# A nanobody against a phage tail protein, one change after another

The nanobody covered a mostly helical surface of a phage tail protein from Lactobacillaceae. At one end, the helix and a neighbouring loop formed a hydrophobic patch of methionine, leucine and phenylalanine. Toward the other end the surface turned acidic, and a β-strand lay alongside. All structures and binding effects described here were computed, and however reasonable they look, none was measured.

Target sequence: MTVKKATDKFEFGGLQLDLKLTGSSVLNIEKRLGKSMMSLFMSADGGMKLPPLNEMLIVLQGANQTHGITDDKIIKAFDKYYEAGNVPMDLFSVLTDLFQESGFFGKTDSASKTTTESEPTLDSEPANTDSKL

Starting nanobody: QVQLVESGGALVQPGGSLRLSCAASGFRVILSNMRWYRQAPGKEREWVAGIDILDGGTSYEDSVKGRFTISRDDARNTVYLQMNSLKPEDTAVYYCAKVRRLGPDGDLAYWGQGTQVTVSS

Structure prediction before any mutation:
């Protein structure tokens, strides 16, 4: 049994999704996208970009651990999500939270990786060094 | 681990200006919806300003529009609140927050410790 962070529950347009990025889910998503998940969210100059909606829905479906959630169900759920006042940028923020919490963008500051809490950037204030947070 | 540290709060006279800073670690501010909130003594915490993931769209509570400006600096992973034309009613502890959309509670936020702004003659 994995702790509370084994999956992230996400109610999406009436669906109860259990989101987790595993190695197999990433492989399947990348096969379906035809490109790396990293290139999905990155522009050529290293900035972040909003992917096409269909690609975000592929990621959402592929990250879901609940059986029986088809593409059709995801598409219909997006209609409800949109009718509730949400926009594709809101879905993007859900996915970036998932990616950052899963360590997909790199474990640069993950406490579970025992990273150093070294001094911050050139002229920023020092970060809180305690790991008890 | 998500951590937010606010700074820049001070005692200022009415009409003065301050710039608050929010240094973030454990995540990238450009990948997040970031907000400023404030809480005056004996009052509920209230939203002040927001800057949105990616395109940096900004929004403001009506009473601060035209006086406050939220911004961010990706290189320093820091969010700012420039406060001009300060009034006594702006006296509060100001909190930086990262909005978390993932999970059953919807708009969960991670909070910093706050920084005190006092506007008084």
């Amino acid at each position: 049994m994995t702790v509370k962070k084994a999956t992230d529950k996400f109610e999406f347009g009436g669906l109860q999704l259990d989101l987790k990025l595993t190695g197999s889910s990433v492989l399947n998503i990348e096969k379906r996208l035809g490109k790396s998940m990293m290139s999905l969210f990155m522009s050529a100059d290293g900035g972040m970009k909003l992917p096409p909606l269909n690609e975000m829905l592929i990621v959402l479906q592929g990250a879901n651990q609940t059986h029986g959630i088809t593409d059709d169900k995801i598409i219909k759920a997006f209609d409800k999500y949109y009718e509730a006042g949400n926009v594709p940028m809101d879905l993007f923020s859900v996915l970036t939270d998932l990616f950052q919490e899963s360590g997909f963008f790199g474990k640069t500051d993950s406490a579970s990786k025992t990273t150093t809490e070294s001094e911050p950037t050139l002229d920023s204030e020092p970060a809180n060094t305690d790991s008890k947070l | 681990q998500v951590q937010l540290v606010e700074s820049g709060g001070a005692l200022v006279q009415p009409g003065g200006s301050l710039r608050l800073s929010c240094a973030a670690s454990g995540f990238r501010v450009i990948l997040s919806n970031m907000r400023w909130y404030r809480q005056a003594p004996g009052k509920e915490r209230e939203w002040v300003a927001g800057i949105d993931i990616l395109d940096g769209g900004t929004s403001y509570e009506d009473s601060v529009k035209g006086r406050f400006t939220i911004s961010r600096d990706d290189a320093r992973n820091t969010v700012y609140l420039q406060m001009n034309s300060l009034k006594p009613e702006d006296t509060a502890v100001y909190y930086c927050a990262k909005v978390r959309r993932l999970g059953p509670d919807g708009d969960l936020a991670y909070w910093g410790q706050g920084t005190q702004v006092t506007v008084s003659s």

At the start, binder L31 in CDR1 and I53 and L54 in CDR2 covered the hydrophobic patch. In CDR3, K98 formed a salt bridge with target D97, R100 paired with target D8 and E101, and L102 lay against target D8, D97 and L98. Each candidate was made from the incumbent, the best design so far, and judged against it.

## Along the target helix

The first candidate, F27R, was predicted to weaken binding greatly. Binder F27 in CDR1 had only grazed target Q100, yet with arginine there the nanobody could not be placed with confidence. So small a contact does not explain the loss. Phenylalanine at this position often supports the fold of CDR1, and a charged replacement may have unsettled the loop.

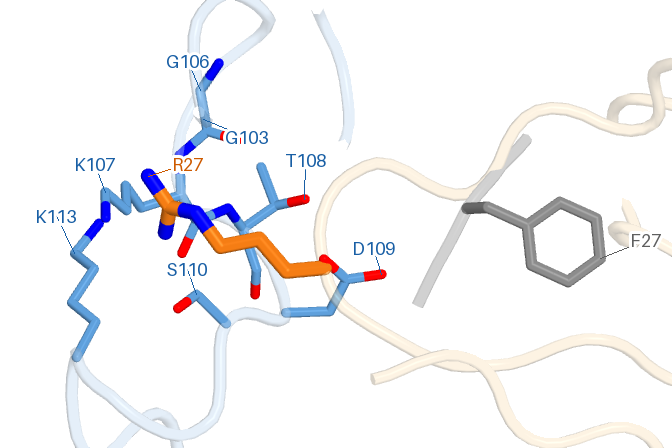
F27R laid onto the earlier pose near target residues including K107, T108 and D109, with the old side chain gray, the new one orange and the target's residues blue. The close-ups each come from a single predicted structure, whose polar contacts are dashed; only those that persist from model to model count as bonds in the text.

N33P was predicted to strengthen binding and became the incumbent. The asparagine in CDR1 had hardly reached target S93, whereas the proline ring packed against it. The pose shifted, and binder G103 lost a backbone hydrogen bond to target K9. Closer packing on the helix, perhaps with a stiffer loop, apparently outweighed that cost.

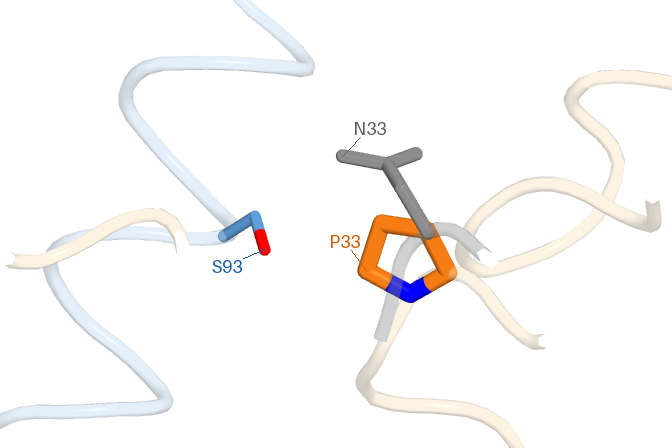
N33P beside target S93.

With R100S, predicted binding weakened sharply. The arginine had formed salt bridges with target D8 and E101, and the serine variant had no reliable placement. A short, neutral side chain can neither span the same distance nor balance those acids, which probably accounts for the result.

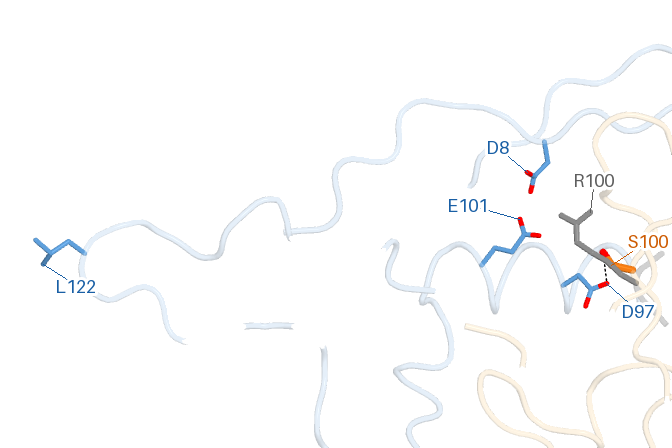
R100S with target D8, D97, E101 and L122.

Next door, V99L was predicted to weaken binding. Valine and leucine both made only marginal contact with target D97, so the contacts offer no clear cause. The pose moved, possibly because the larger side chain changed how the base of CDR3 sat.

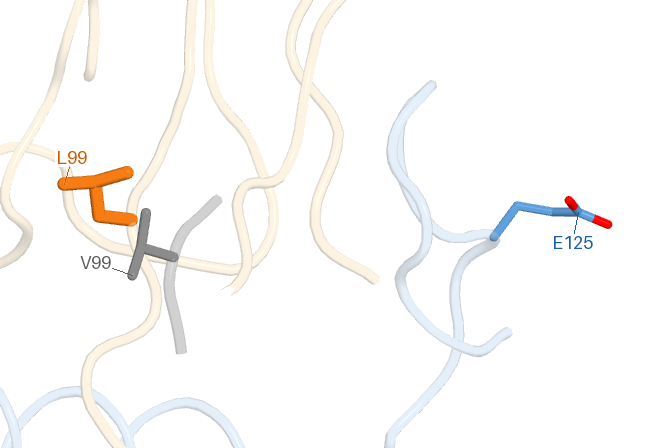
V99L near target E125.

The CDR2 mutation I53L strengthened predicted binding and was carried forward with N33P. Leucine packed against the same target residues as isoleucine had, M89, F92 and S93, in a shifted pose. The two side chains are equal in size but branch at different carbons, so a better fit of shape to the helix is a reasonable guess, though the contacts alone do not show it.

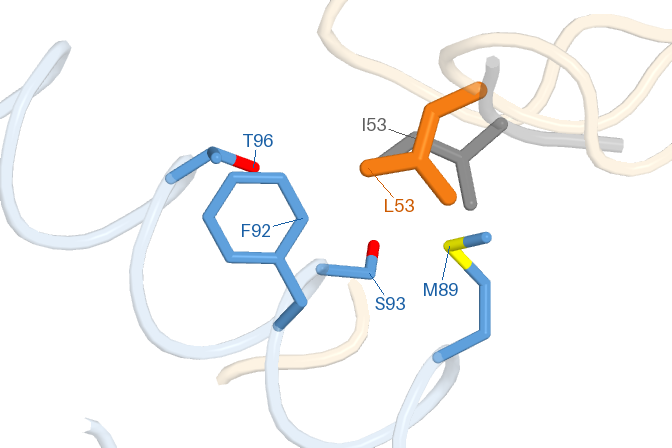
I53L against target M89, F92, S93 and T96.

## CDR3 and the target strand

G106L was predicted to weaken binding substantially. Neither glycine nor leucine at this binder position kept a steady contact with the target. The pose shifted and binder R101 gained packing on target V94, which hardly explains a loss. Glycine allows backbone angles that leucine disfavours, and CDR3 may have needed that freedom.

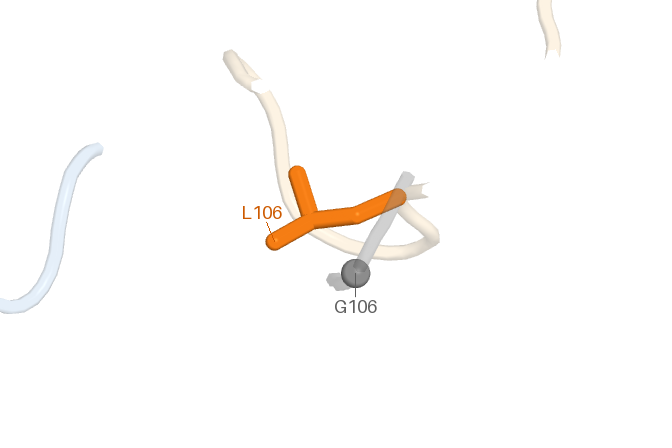
G106L, with the old binder laid onto the new pose and no target residue near enough to draw.

R28L and P104D, made together, were predicted to strengthen binding, and both entered the incumbent. Binder position 28 kept its hydrogen bond to target Q100, made through the backbone and so available to either side chain. Binder P104 had only brushed target K9 and E11, but D104 packed on K9 and formed a backbone-to-backbone hydrogen bond with it. Proline lacks an amide hydrogen and restricts the chain, so replacing it may have helped CDR3 pair with the target strand.

The surroundings rearranged too. Binder R100 gained packing on target A6 and a hydrogen bond to the backbone of target T7, while binder D105 gained a backbone hydrogen bond to target K4. Binder R100 and L102 both let go of target D8. The contact changes centred on CDR3, but neither mutation was tried alone, so the credit belongs to the pair.

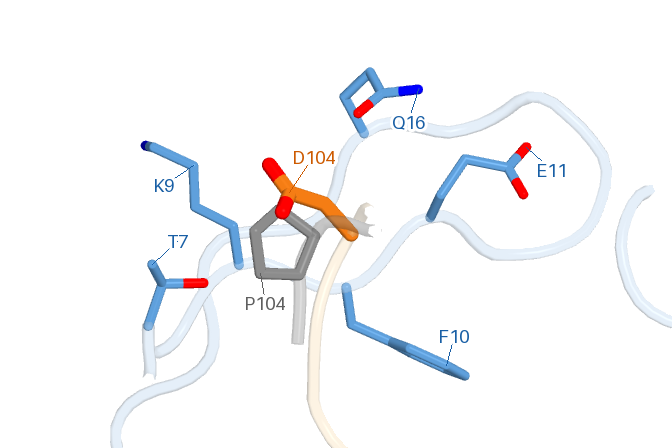
P104D beside target T7, K9, F10, E11 and Q16, with the old binder laid onto the new pose.

Combining R101S with A109L weakened predicted binding. Binder S101 retained the packing on target S93 and the backbone bond to D97, and added a hydrogen bond to S93 and packing on V94, but the arginine's salt bridge to target D90 was gone. Binder L109 lost the backbone pairing that alanine had made with target D123. In the shifted pose, binder L102 traded target F10 for D8, and binder D105 and L108 each lost a contact with target K4. Either mutation, or both, could have been responsible.

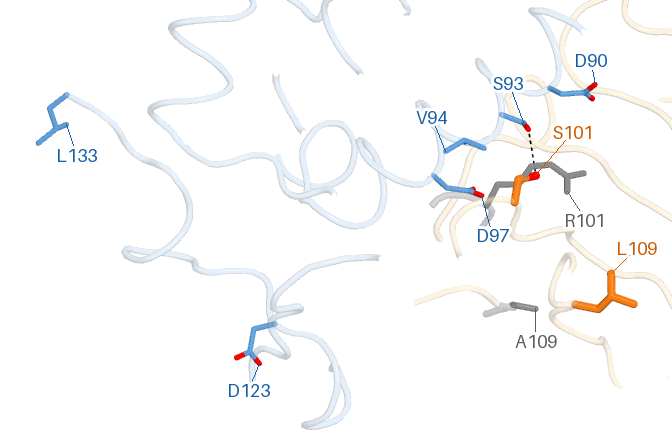
R101S and A109L with target D90, S93, V94, D97, D123 and L133.

For R35L, the prediction was much weaker binding. Binder R35 had made only glancing contact with target L133, and leucine made no lasting contact. The larger changes were in CDR3, where R100 lost target A6 and T7, and D105 lost its backbone bond to target K4. This suggests that R35 helped hold CDR3 in position from within the nanobody.

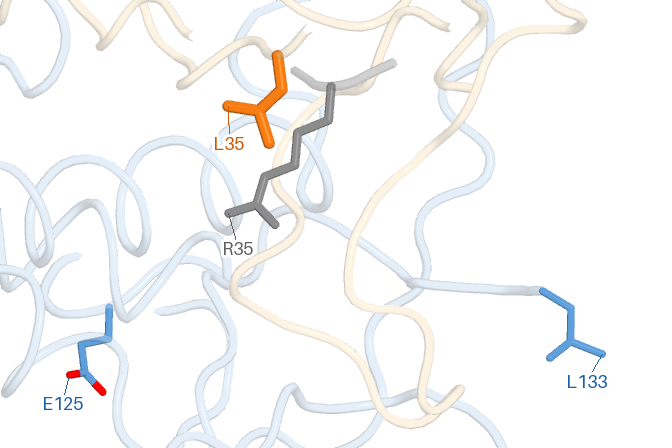
R35L near target E125 and L133.

D104S was predicted to weaken binding. Serine preserved the backbone pairing with target K9 but no longer packed against that residue, and binder D105 lost its backbone bond to target K4. New packing, including binder R45 on target P126 and binder D52 on target L133, evidently did not compensate. Backbone pairing therefore seemed to be only part of what D104 offered. Its negative charge may suit the nearby lysine, although no salt bridge was seen between them.

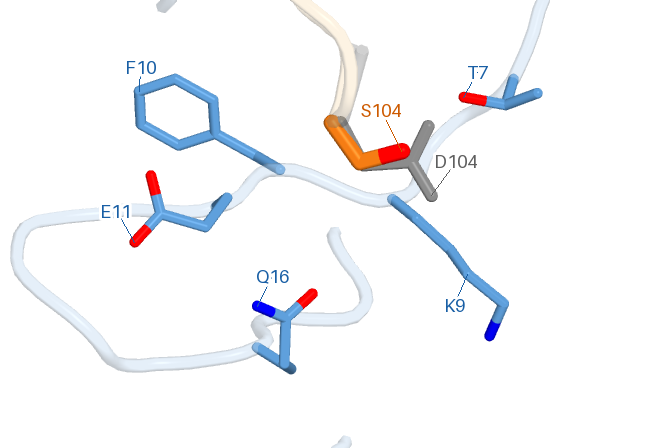
D104S beside target T7, K9, F10, E11 and Q16.

## CDR2 and the flanks of CDR3

The candidate carrying L54Y and R100I was predicted to weaken binding severely, and it gave no trustworthy pose. Binder L54 had nestled among target M48, K49, L50, M89 and F92, where tyrosine may have been too bulky. Isoleucine at binder position 100 could reproduce neither the salt bridge to target E101 nor the side-chain hydrogen bond to target T7. Given the earlier R100S result, losing the arginine could have been enough, so the effect of L54Y itself remained unknown.

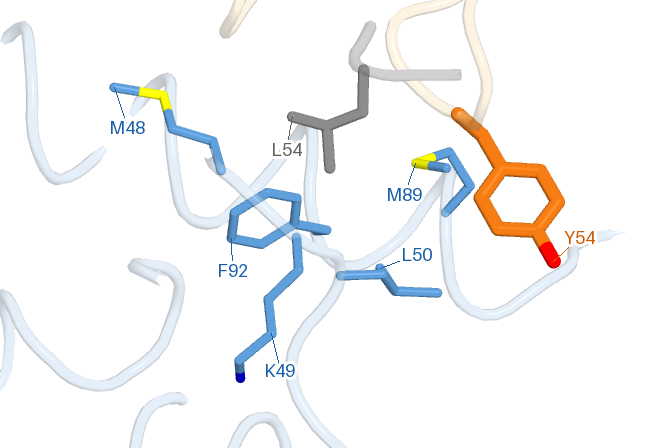
L54Y laid onto the earlier pose, among target M48, K49, L50, M89 and F92.

G56I together with Y110F also weakened predicted binding by a wide margin. Binder position 56 lost its faint contact with target M89, and F110 did not keep the tyrosine's packing on target L122. As the pose shifted, binder L31 left target F92 and gained Q100. The cause could have been the loss of a flexible glycine in CDR2, the loss of the tyrosine hydroxyl, or both.

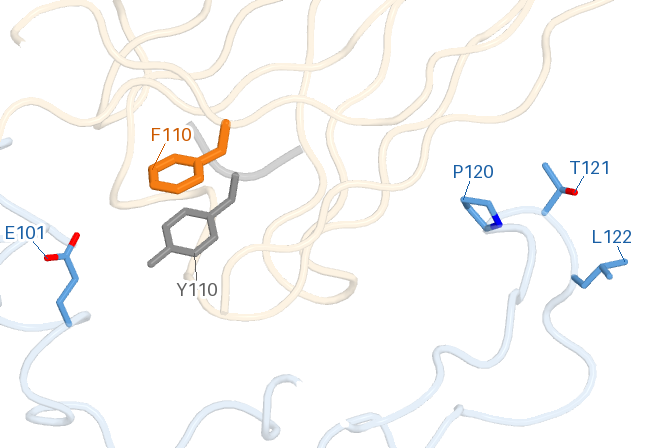
Y110F with target E101, P120, T121 and L122.

## CDR3 between the target's terminal segments

A109D was predicted to weaken binding. Binder A109 had paired through its backbone with target D123, and aspartate lost that bond. Binder D104 also lost its backbone pairing with target K9, and binder L102 and L108 came off target F10 and K4, respectively. Repulsion from D123 may have contributed, but the same bond had vanished in the candidate with neutral L109, so a need for a small side chain fits both cases better.

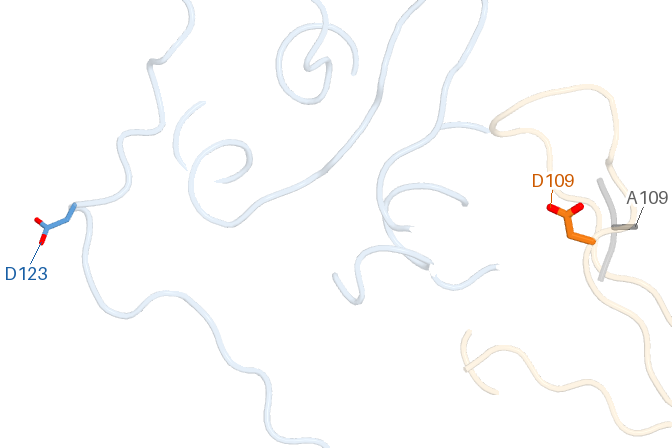
A109D beside target D123.

One residue earlier in the chain, L108E weakened predicted binding. Leucine had packed against target K4. Glutamate might have been expected to pair with that lysine, but it found no stable partner, and the backbone bond from binder D105 to K4 disappeared as well. Lysine has a long hydrocarbon stem, and nonpolar packing against it seems to have been more useful here than an opposite charge.

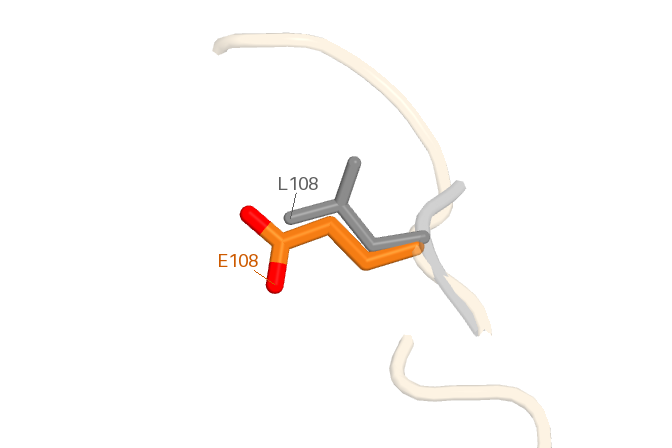
L108E, with the old binder laid onto the new pose and no target residue within drawing range.

Y110R was predicted to weaken binding markedly. Arginine failed to keep the tyrosine's packing on target L122. The pose moved, with binder R100 leaving target A6 and T7, binder L102 leaving target F10, and both returning to target D8. Phenylalanine had also lost the L122 contact, so both the ring and the hydroxyl of tyrosine may matter, though G56I clouded that earlier comparison.

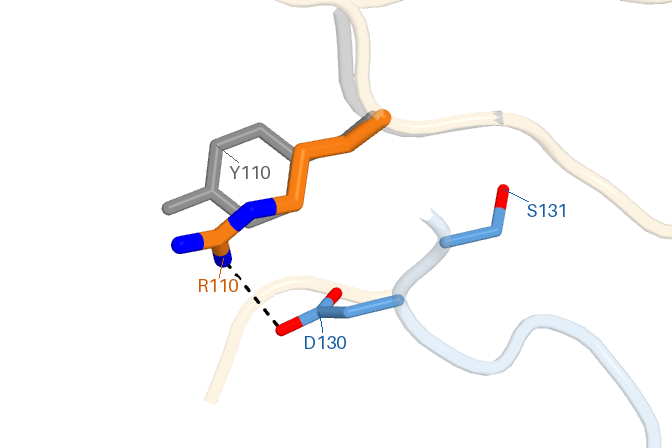
Y110R near target D130 and S131, with the old binder laid onto the new pose.

F27L paired with G103E was predicted to weaken binding greatly. Binder position 27 still only skimmed target Q100. Binder G103, however, had by now been making backbone hydrogen bonds to target K9 and E11, and glutamate kept just a light contact with K9. Binder D104 lost its pairing with K9 too, and binder R100 lost target A6 and T7. A side chain at position 103 plausibly pushed CDR3 off the strand, but after the F27R result a contribution from F27L cannot be excluded.

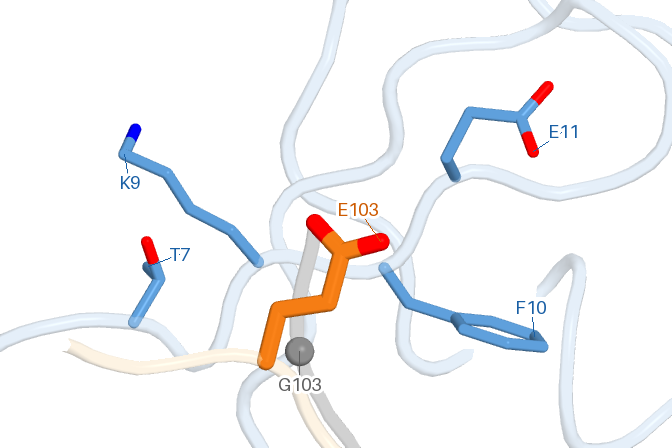
G103E beside target T7, K9, F10 and E11.

## The whole interface

The best design carried R28L, N33P, I53L and P104D. Together these mutations were predicted to strengthen binding greatly over the starting nanobody, and the interface was modelled with confidence.

Final nanobody: QVQLVESGGALVQPGGSLRLSCAASGFLVILSPMRWYRQAPGKEREWVAGIDLLDGGTSYEDSVKGRFTISRDDARNTVYLQMNSLKPEDTAVYYCAKVRRLGDDGDLAYWGQGTQVTVSS

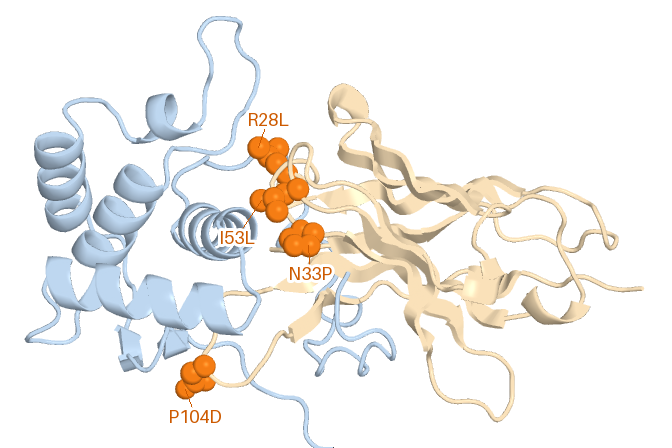
The final complex, with the target pale blue, the binder pale orange and the side chains that differ from the start as orange spheres.

On the hydrophobic patch around target M48, M89 and F92, the predictions favoured a binder with leucines at 31, 53 and 54, and proline at 33 against target S93. Along the helix, binder K98, R100 and R101 met the target acids D97, E101 and D90, respectively, with the clearest evidence for arginine at 100. Binder L102 added hydrophobic packing between helix and strand.

Along the target strand, the predictions favoured binder G103 and D104, whose backbones paired with it. Further along CDR3 they favoured leucine at 108 against target K4, a small alanine at 109 beside target D123, and tyrosine at 110 on target L122. They disfavoured removing the interface arginines of CDR3, adding charge at binder positions 108 to 110, and putting bulky residues in place of loop glycines, although only G106 was tested alone. They also favoured keeping binder F27 and R35, which scarcely met the target but may have supported the loops that did.